# Designing a minibinder against a DUF3617 family protein

The target is a DUF3617 family protein from Methylobacterium aquaticum.

Target sequence: MIAALALMTTPVLAADPGFVGTWASSSKACKANPNVTGNAAFVIDRAAMYGNEWQCEIKNTVLTGEGGWRVGLACASEGDEYKRRVVWRLVGEKLHQVEGGKIATFTRCAMGDYRGHPKG

Starting binder sequence: NKPDEEEQKRIIEKLRETLERIVERFKKSNRDKEVTEDSIQTAEEDAHVAIIDVNALPGVTKKQKEKAIAELKSLFAGAKKEIEELHRQ

Computed backbone of the complex, before any changes:
Amino acid sequence: MIAALALMTTPVLAADPGFVGTWASSSKACKANPNVTGNAAFVIDRAAMYGNEWQCEIKNTVLTGEGGWRVGLACASEGDEYKRRVVWRLVGEKLHQVEGGKIATFTRCAMGDYRGHPKG
Amino acid sequence: NKPDEEEQKRIIEKLRETLERIVERFKKSNRDKEVTEDSIQTAEEDAHVAIIDVNALPGVTKKQKEKAIAELKSLFAGAKKEIEELHRQ
Repeated sequence: MIAALALMTTPVLAADPGFVGTWASSSKACKANPNVTGNAAFVIDRAAMYGNEWQCEIKNTVLTGEGGWRVGLACASEGDEYKRRVVWRLVGEKLHQVEGGKIATFTRCAMGDYRGHPKG
Repeated sequence: NKPDEEEQKRIIEKLRETLERIVERFKKSNRDKEVTEDSIQTAEEDAHVAIIDVNALPGVTKKQKEKAIAELKSLFAGAKKEIEELHRQ
């Protein structure tokens, strides 16, 4: 008679999108001190993209195919607010970012490599 | 010394299939009847993603990739011009 009220209706947690991680332009940049270089690691999580002294809120995400996302960002840096639109394309271990007619390519950093200021 | 003839044929066919898929997706996106600044930007983004996908193909030589990308760029420039023409109307 004991009802199985630990109910199996709990939704299965979705895995993080593939763009979630710590990223940098190179393995060297993954470990760089952001206080001495602008070419350092940054973080993307489910809600935000941020690095040292800058942050963006992810406002919308549209899946564009296998490992592809079109993303609207609301950003703030040095007291300025601005919008960005990027496309992220994950191929293997590389995250490619299309913005303003240019492609930037990032490599995934190891957990704990980001040493910049926390979001927020 | 060289990849055998069958391996070369498989690589070329894989590239061809990838290009056909990219072109078909691009044409489908451009059949949208609403022509906006967003649709122009989307077409440019799709063109850049296509370049990323071609560059990621395993087993394709640099020369084959460069030729394929040049062909895609020509196709996308033509399609972008058509979208821009419709936008002006």

All structures and binding outcomes described here come from computation, not measurement.

## Variant 1: I52->Y

Problem: Binder I52 sits on helix 2. What happens when this branched aliphatic residue becomes a tyrosine?

Solution: The variant ranks far worse than the starting design. I52 rests against target R89, H96 and I103, whereas the tyrosine variant cannot be placed reliably on the target. The ring may be too bulky for that space.

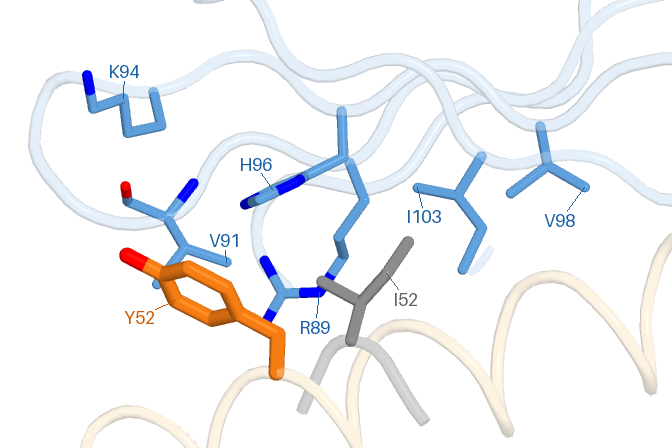
I52->Y is overlaid on the earlier pose near target R89, H96 and I103, with the old side chain gray, the new one orange and target residues blue. Dashes in these pictures mark polar contacts in a single prediction; the text counts only contacts that most of the models share.

## Variant 2: E45->Y

Problem: How does the binder fare with tyrosine in place of E45, also on helix 2?

Solution: A large predicted loss follows. E45 forms salt bridges with target R70 and R85 and touches V87. Tyrosine has no negative charge to offer these arginines, which may explain why no dependable binding arrangement emerges.

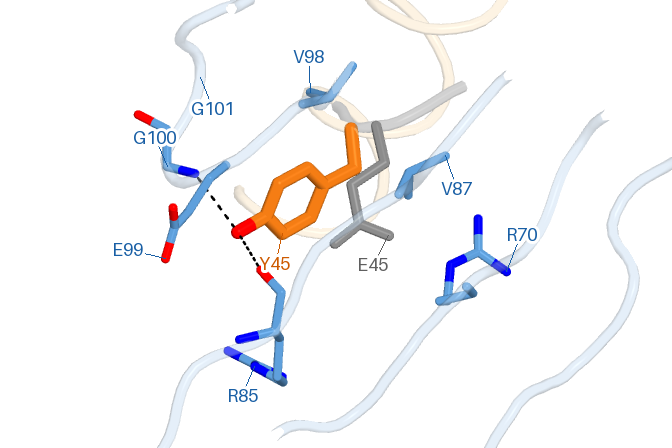
E45->Y is shown with target R70, R85 and V87.

## Variant 3: H48->N

Problem: Can a smaller amide stand in for the ring of binder H48 on helix 2?

Solution: Predicted affinity is essentially unchanged, so the starting design remains the running best. H48 lies against target V98, G101 and I103 and hydrogen-bonds to the backbone of G101, a loop residue. N48 keeps only the V98 and I103 contacts, suggesting that the link to the loop is dispensable.

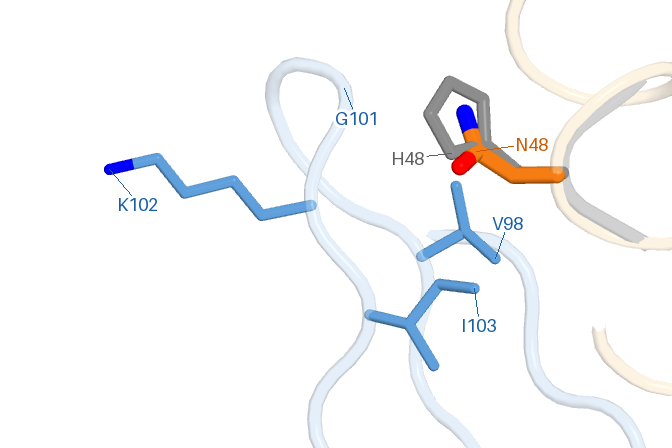
H48->N is shown with target V98, G101 and I103.

## Variant 4: T42->W

Problem: What comes of swapping binder T42, a small polar residue on helix 2, for tryptophan?

Solution: The mutation is predicted to destabilize the complex severely. T42 hydrogen-bonds to target R85, while W42 instead leans on R70, R85 and V87. Binder E45 gains contact with target V98 but loses its salt bridge to R70. The added surface apparently cannot repay the lost polar interactions.

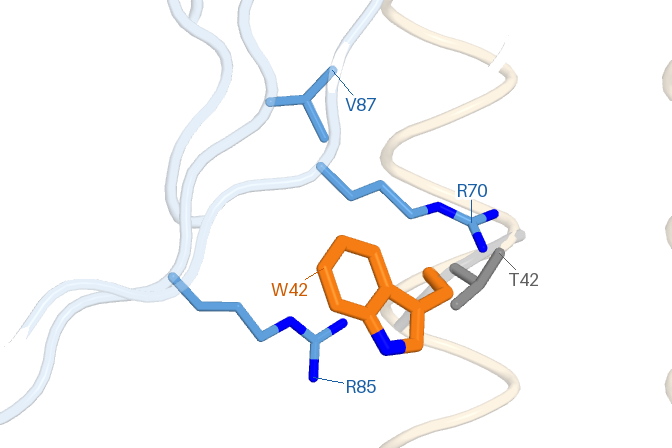
T42->W is shown with target R70, R85 and V87.

## Variant 5: I52->M and D53->E

Problem: These helix 2 mutations keep one binder residue hydrophobic and the other acidic. What is their joint effect?

Solution: Predicted affinity decreases sharply. I52 ordinarily nestles against target R89, H96 and I103, and D53 forms a salt bridge with R89. With the longer, more flexible pair, the binder's placement becomes uncertain. Shape may matter as much as chemical class, though either mutation could be responsible.

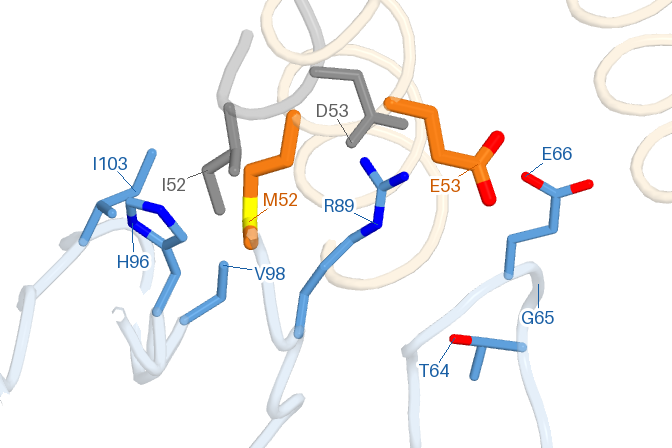
I52->M and D53->E are shown with target R89, H96 and I103.

## Variant 6: Q41->W and I51->V

Problem: What if binder helix 2 gains a large ring at position 41 and loses a methyl group at 51?

Solution: This variant ranks worse. W41 touches target R85 as Q41 does, and V51 touches target I103 as I51 does. The unchanged partners leave the loss unexplained, and neither mutation can be singled out.

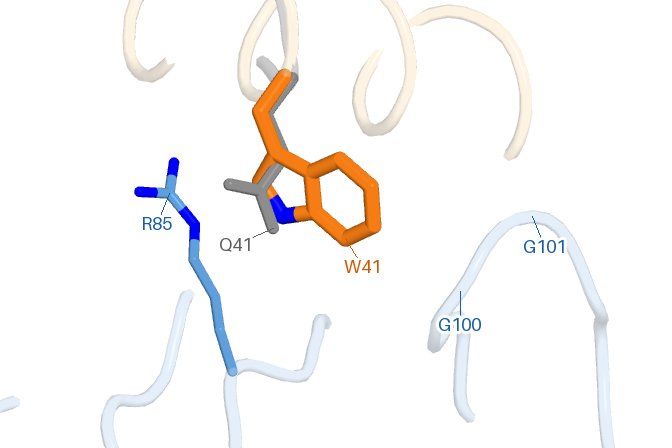
Q41->W is shown with target R85, G100 and G101.

## Variant 7: D53->H

Problem: How does histidine compare with aspartate at binder position 53?

Solution: Histidine is expected to reduce affinity. The salt bridge to target R89 gives way to a glancing contact, and binder V49 shifts from target R89 to E66 and V87. Binder R25 gains a salt bridge with target E66, but that seemingly does not make up for leaving R89 without its acidic partner.

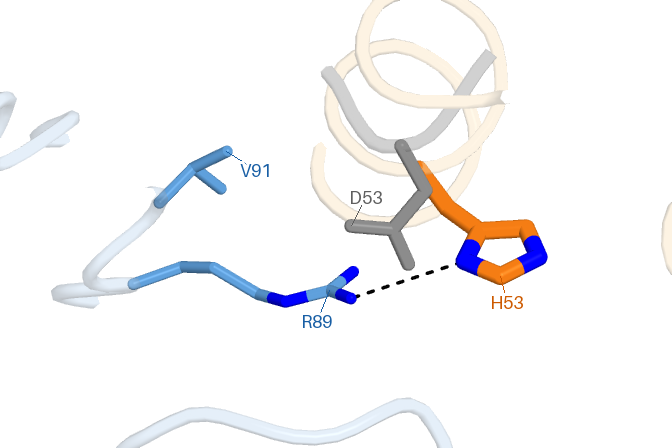
D53->H is shown with target R89 and V91.

## Variant 8: T42->I and D53->Q

Problem: What results from making binder position 42 hydrophobic and position 53 a neutral amide?

Solution: The pair brings a large predicted loss, with no trustworthy model of the complex. Isoleucine lacks the hydroxyl that T42 offers target R85, and glutamine lacks the charge that D53 offers target R89. Both changes plausibly hurt, but their shares cannot be separated.

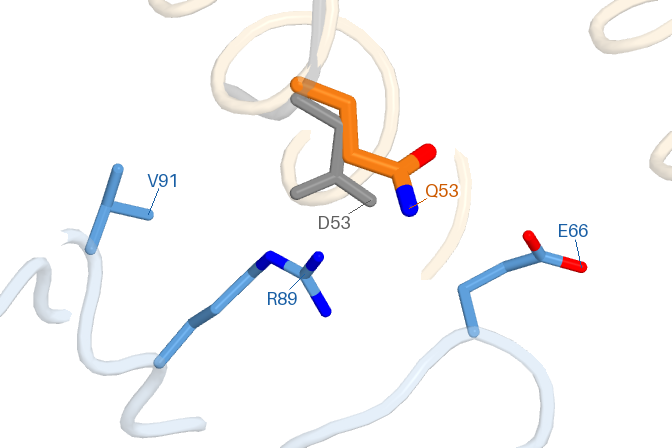
D53->Q is shown with target E66, R89 and V91.

## Variant 9: V35->A and D38->E

Problem: On binder helix 2, one side chain shrinks and an acid lengthens. How does the design respond?

Solution: Predicted affinity increases, and this variant becomes the running best, carrying both mutations forward. Neither V35 nor A35 makes lasting contact with the target. E38 keeps the salt bridge that D38 makes with target R85, while binder A56 loses contact with target V91. Glutamate may reach R85 more comfortably, and both new residues generally favor helices, but neither can be credited alone.

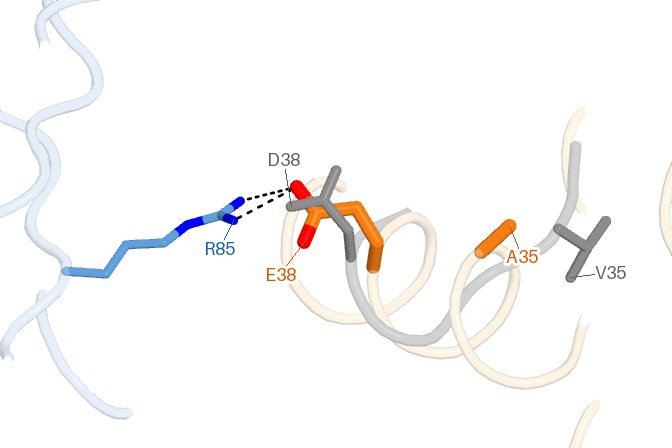
D38->E and V35->A are shown with target R85.

## Variant 10: E45->N

Problem: How does a small polar amide serve at binder position 45?

Solution: It ranks far worse than the running best, and the binder has no well-defined position on the target. Asparagine can hydrogen-bond but cannot replace the salt bridges to target R70 and R85. As it is smaller than glutamate, excess bulk is an unlikely cause.

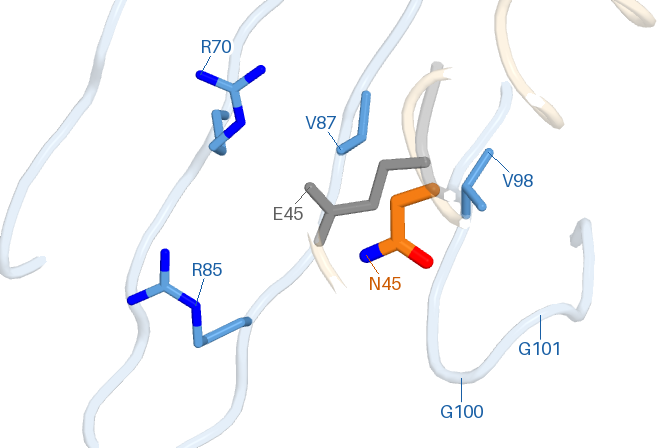
E45->N is shown with target R70, R85 and V87.

## Variant 11: I52->T

Problem: Threonine is branched like isoleucine, but smaller and polar. What does it do at binder position 52?

Solution: It is expected to reduce affinity greatly, and the modelled binding mode becomes unreliable. Threonine probably offers too little nonpolar surface to target R89, H96 and I103. Together with the tyrosine result, this suggests a site that needs a close hydrophobic fit.

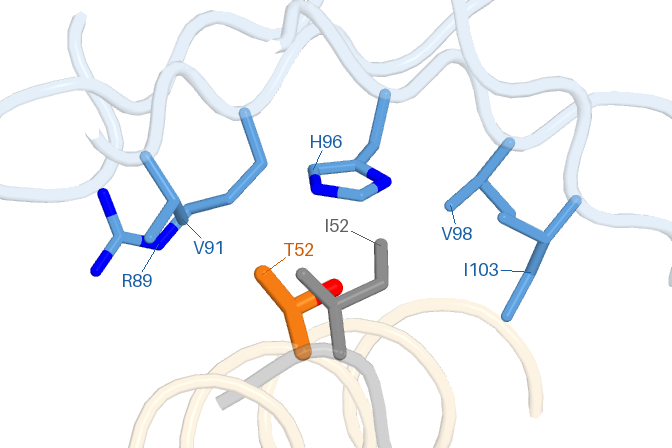
I52->T is overlaid on the earlier pose near target R89, H96 and I103.

## Variant 12: E44->L and E45->D

Problem: What happens when binder E44 on helix 2 becomes leucine and its neighbor becomes a shorter acid?

Solution: Together they are predicted to destabilize the complex strongly. E44 only grazes target G101, and L44 makes no persistent target contact. D45 retains the R85 salt bridge and the V87 contact but loses R70. Aspartate may be too short to serve both arginines, although L44 could also contribute to the loss.

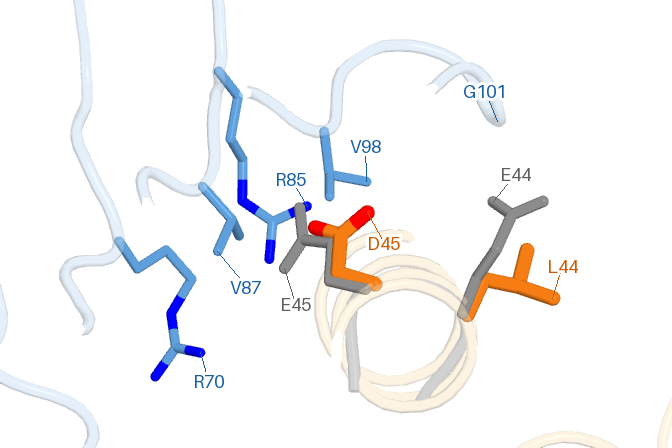
E44->L and E45->D are shown with target R70, R85, V87 and G101.

## Variant 13: E38->K and E45->N

Problem: How does reversing the charge at binder position 38 combine with asparagine at 45?

Solution: The combination ranks far worse and yields no credible complex. Both glutamates form salt bridges with target R85, and E45 also pairs with R70. Lysine might repel R85, but E45->N alone already gives a large predicted loss, so the effect of K38 is unknown.

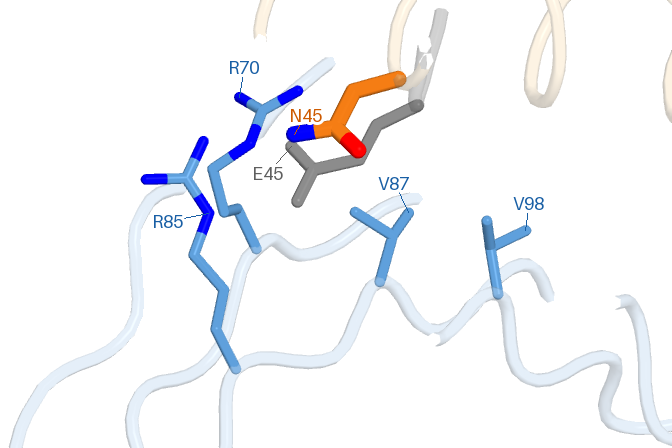
E45->N is overlaid on the earlier pose near target R70, R85 and V87.

## Variant 14: D53->P

Problem: What does proline do at position 53 of binder helix 2?

Solution: Predicted affinity decreases. P53 touches target R89 but cannot form the salt bridge. Binder V49 picks up target E66 and V87, while binder I51 loses target I103. Proline may strain the helix, but the missing charge is the explanation it shares with histidine.

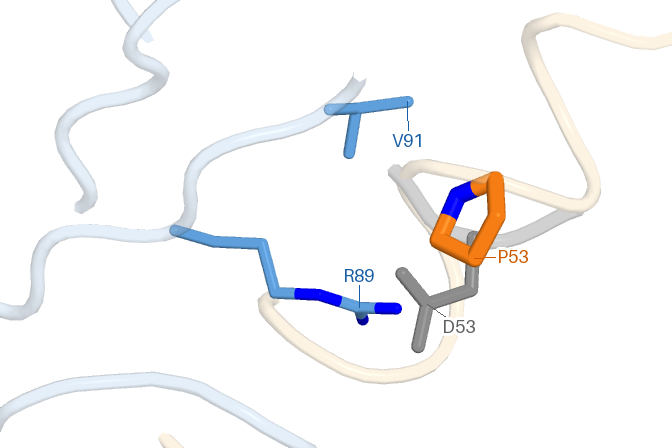
D53->P is shown with target R89 and V91.

## Variant 15: H87->Y

Problem: Binder H87 lies on helix 3, near the end of the chain. What follows from changing it to tyrosine?

Solution: The result is a predicted gain, and Y87 joins A35 and E38 in the new running best. Neither histidine nor tyrosine here has a sustained target contact. Elsewhere, binder E44 settles against target G101, and binder I51 loses target I103. These small shifts do not clearly explain the gain, which might arise within the binder's own fold.

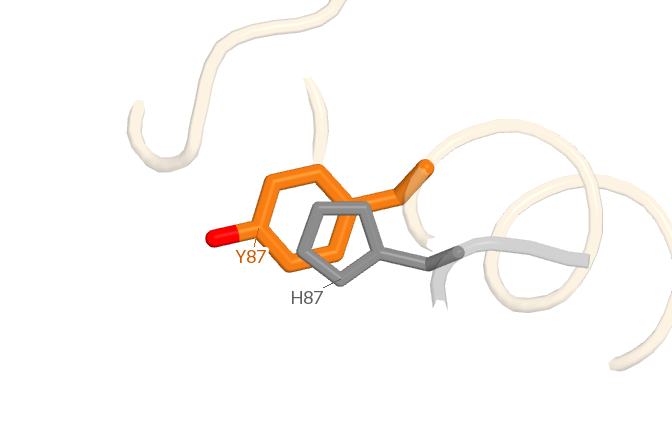
H87->Y is shown, with no target residue near enough to be drawn.

## Variant 16: I52->Y

Problem: How does tyrosine at binder position 52 fare now that A35, E38 and Y87 are present?

Solution: Once more the predicted loss is large, and the binder cannot be positioned with confidence. The accumulated mutations lie away from this site and presumably make no extra room beside target R89, H96 and I103.

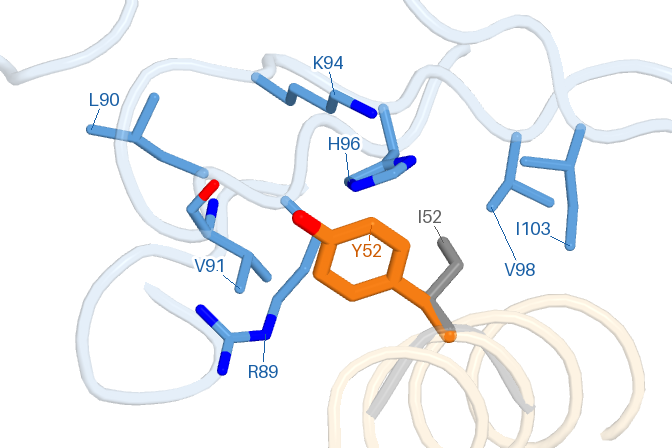
I52->Y is overlaid on the earlier pose near target R89, H96 and I103.

## Variant 17: V49->Q

Problem: What is the effect of replacing binder V49 on helix 2 with a longer, polar glutamine?

Solution: Affinity is expected to fall steeply. V49 sits against target R89, whereas the glutamine variant has no convincing bound arrangement. A compact nonpolar group may suit the arginine's hydrocarbon stem while leaving its charged tip free for binder D53.

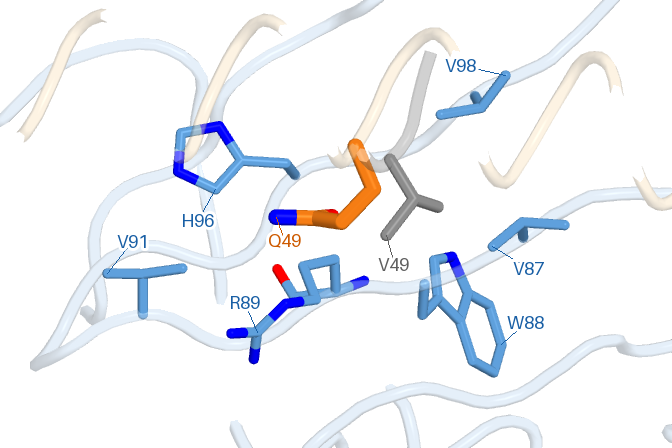
V49->Q is overlaid on the earlier pose near target V87, R89 and V91.

## Variant 18: E45->I

Problem: What does an aliphatic isoleucine bring to binder position 45?

Solution: This variant ranks far worse, with its placement again unresolved. Isoleucine could in principle preserve the contact with target V87, but not the salt bridges to R70 and R85. Aromatic, polar and aliphatic replacements all fare alike here, pointing to charge as the missing ingredient.

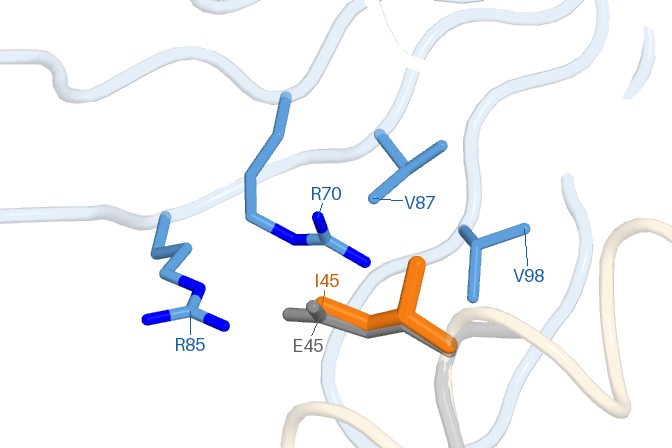
E45->I is overlaid on the earlier pose near target R70, R85 and V87.

## The final design

The best design overall is variant 15, which carries V35->A, D38->E and H87->Y. It ranks far better than the starting design, and its interface is predicted with confidence.

Final binder sequence: NKPDEEEQKRIIEKLRETLERIVERFKKSNRDKEATEESIQTAEEDAHVAIIDVNALPGVTKKQKEKAIAELKSLFAGAKKEIEELYRQ

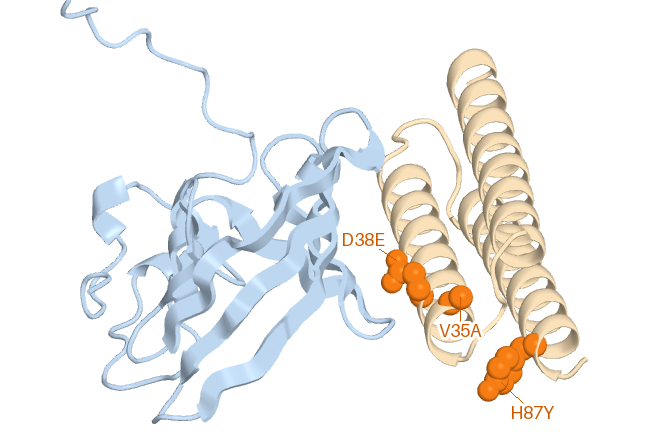
The final complex shows the target in pale blue and the binder in pale orange, with side chains that differ from the start as orange spheres.

## What this target wants from a binder

The predictions favor a helix that presents acids to the target's strand arginines. Binder E45 is central, pairing with target R70 and R85. Binder D46 also pairs with R70, though it is never varied, while E38 and the hydroxyl of T42 engage R85. Binder D53 supplies the charge for target R89.

Beside these, the predictions favor modest hydrophobic side chains: binder V49 against target R89, and binder I52 against target R89, H96 and I103. Position 48 accepts histidine or asparagine about equally. A35 and Y87 belong to the favored design despite making no steady target contact, with A35 tested only alongside E38.

The predictions disfavor removing the charge at binder position 45 or 53, tryptophan at 42, glutamine at 49, and tyrosine or threonine at 52. Shortening the acid at 45 also looks risky, though it is tested only with a second mutation. New contacts do not appear to compensate for a broken salt bridge to these arginines.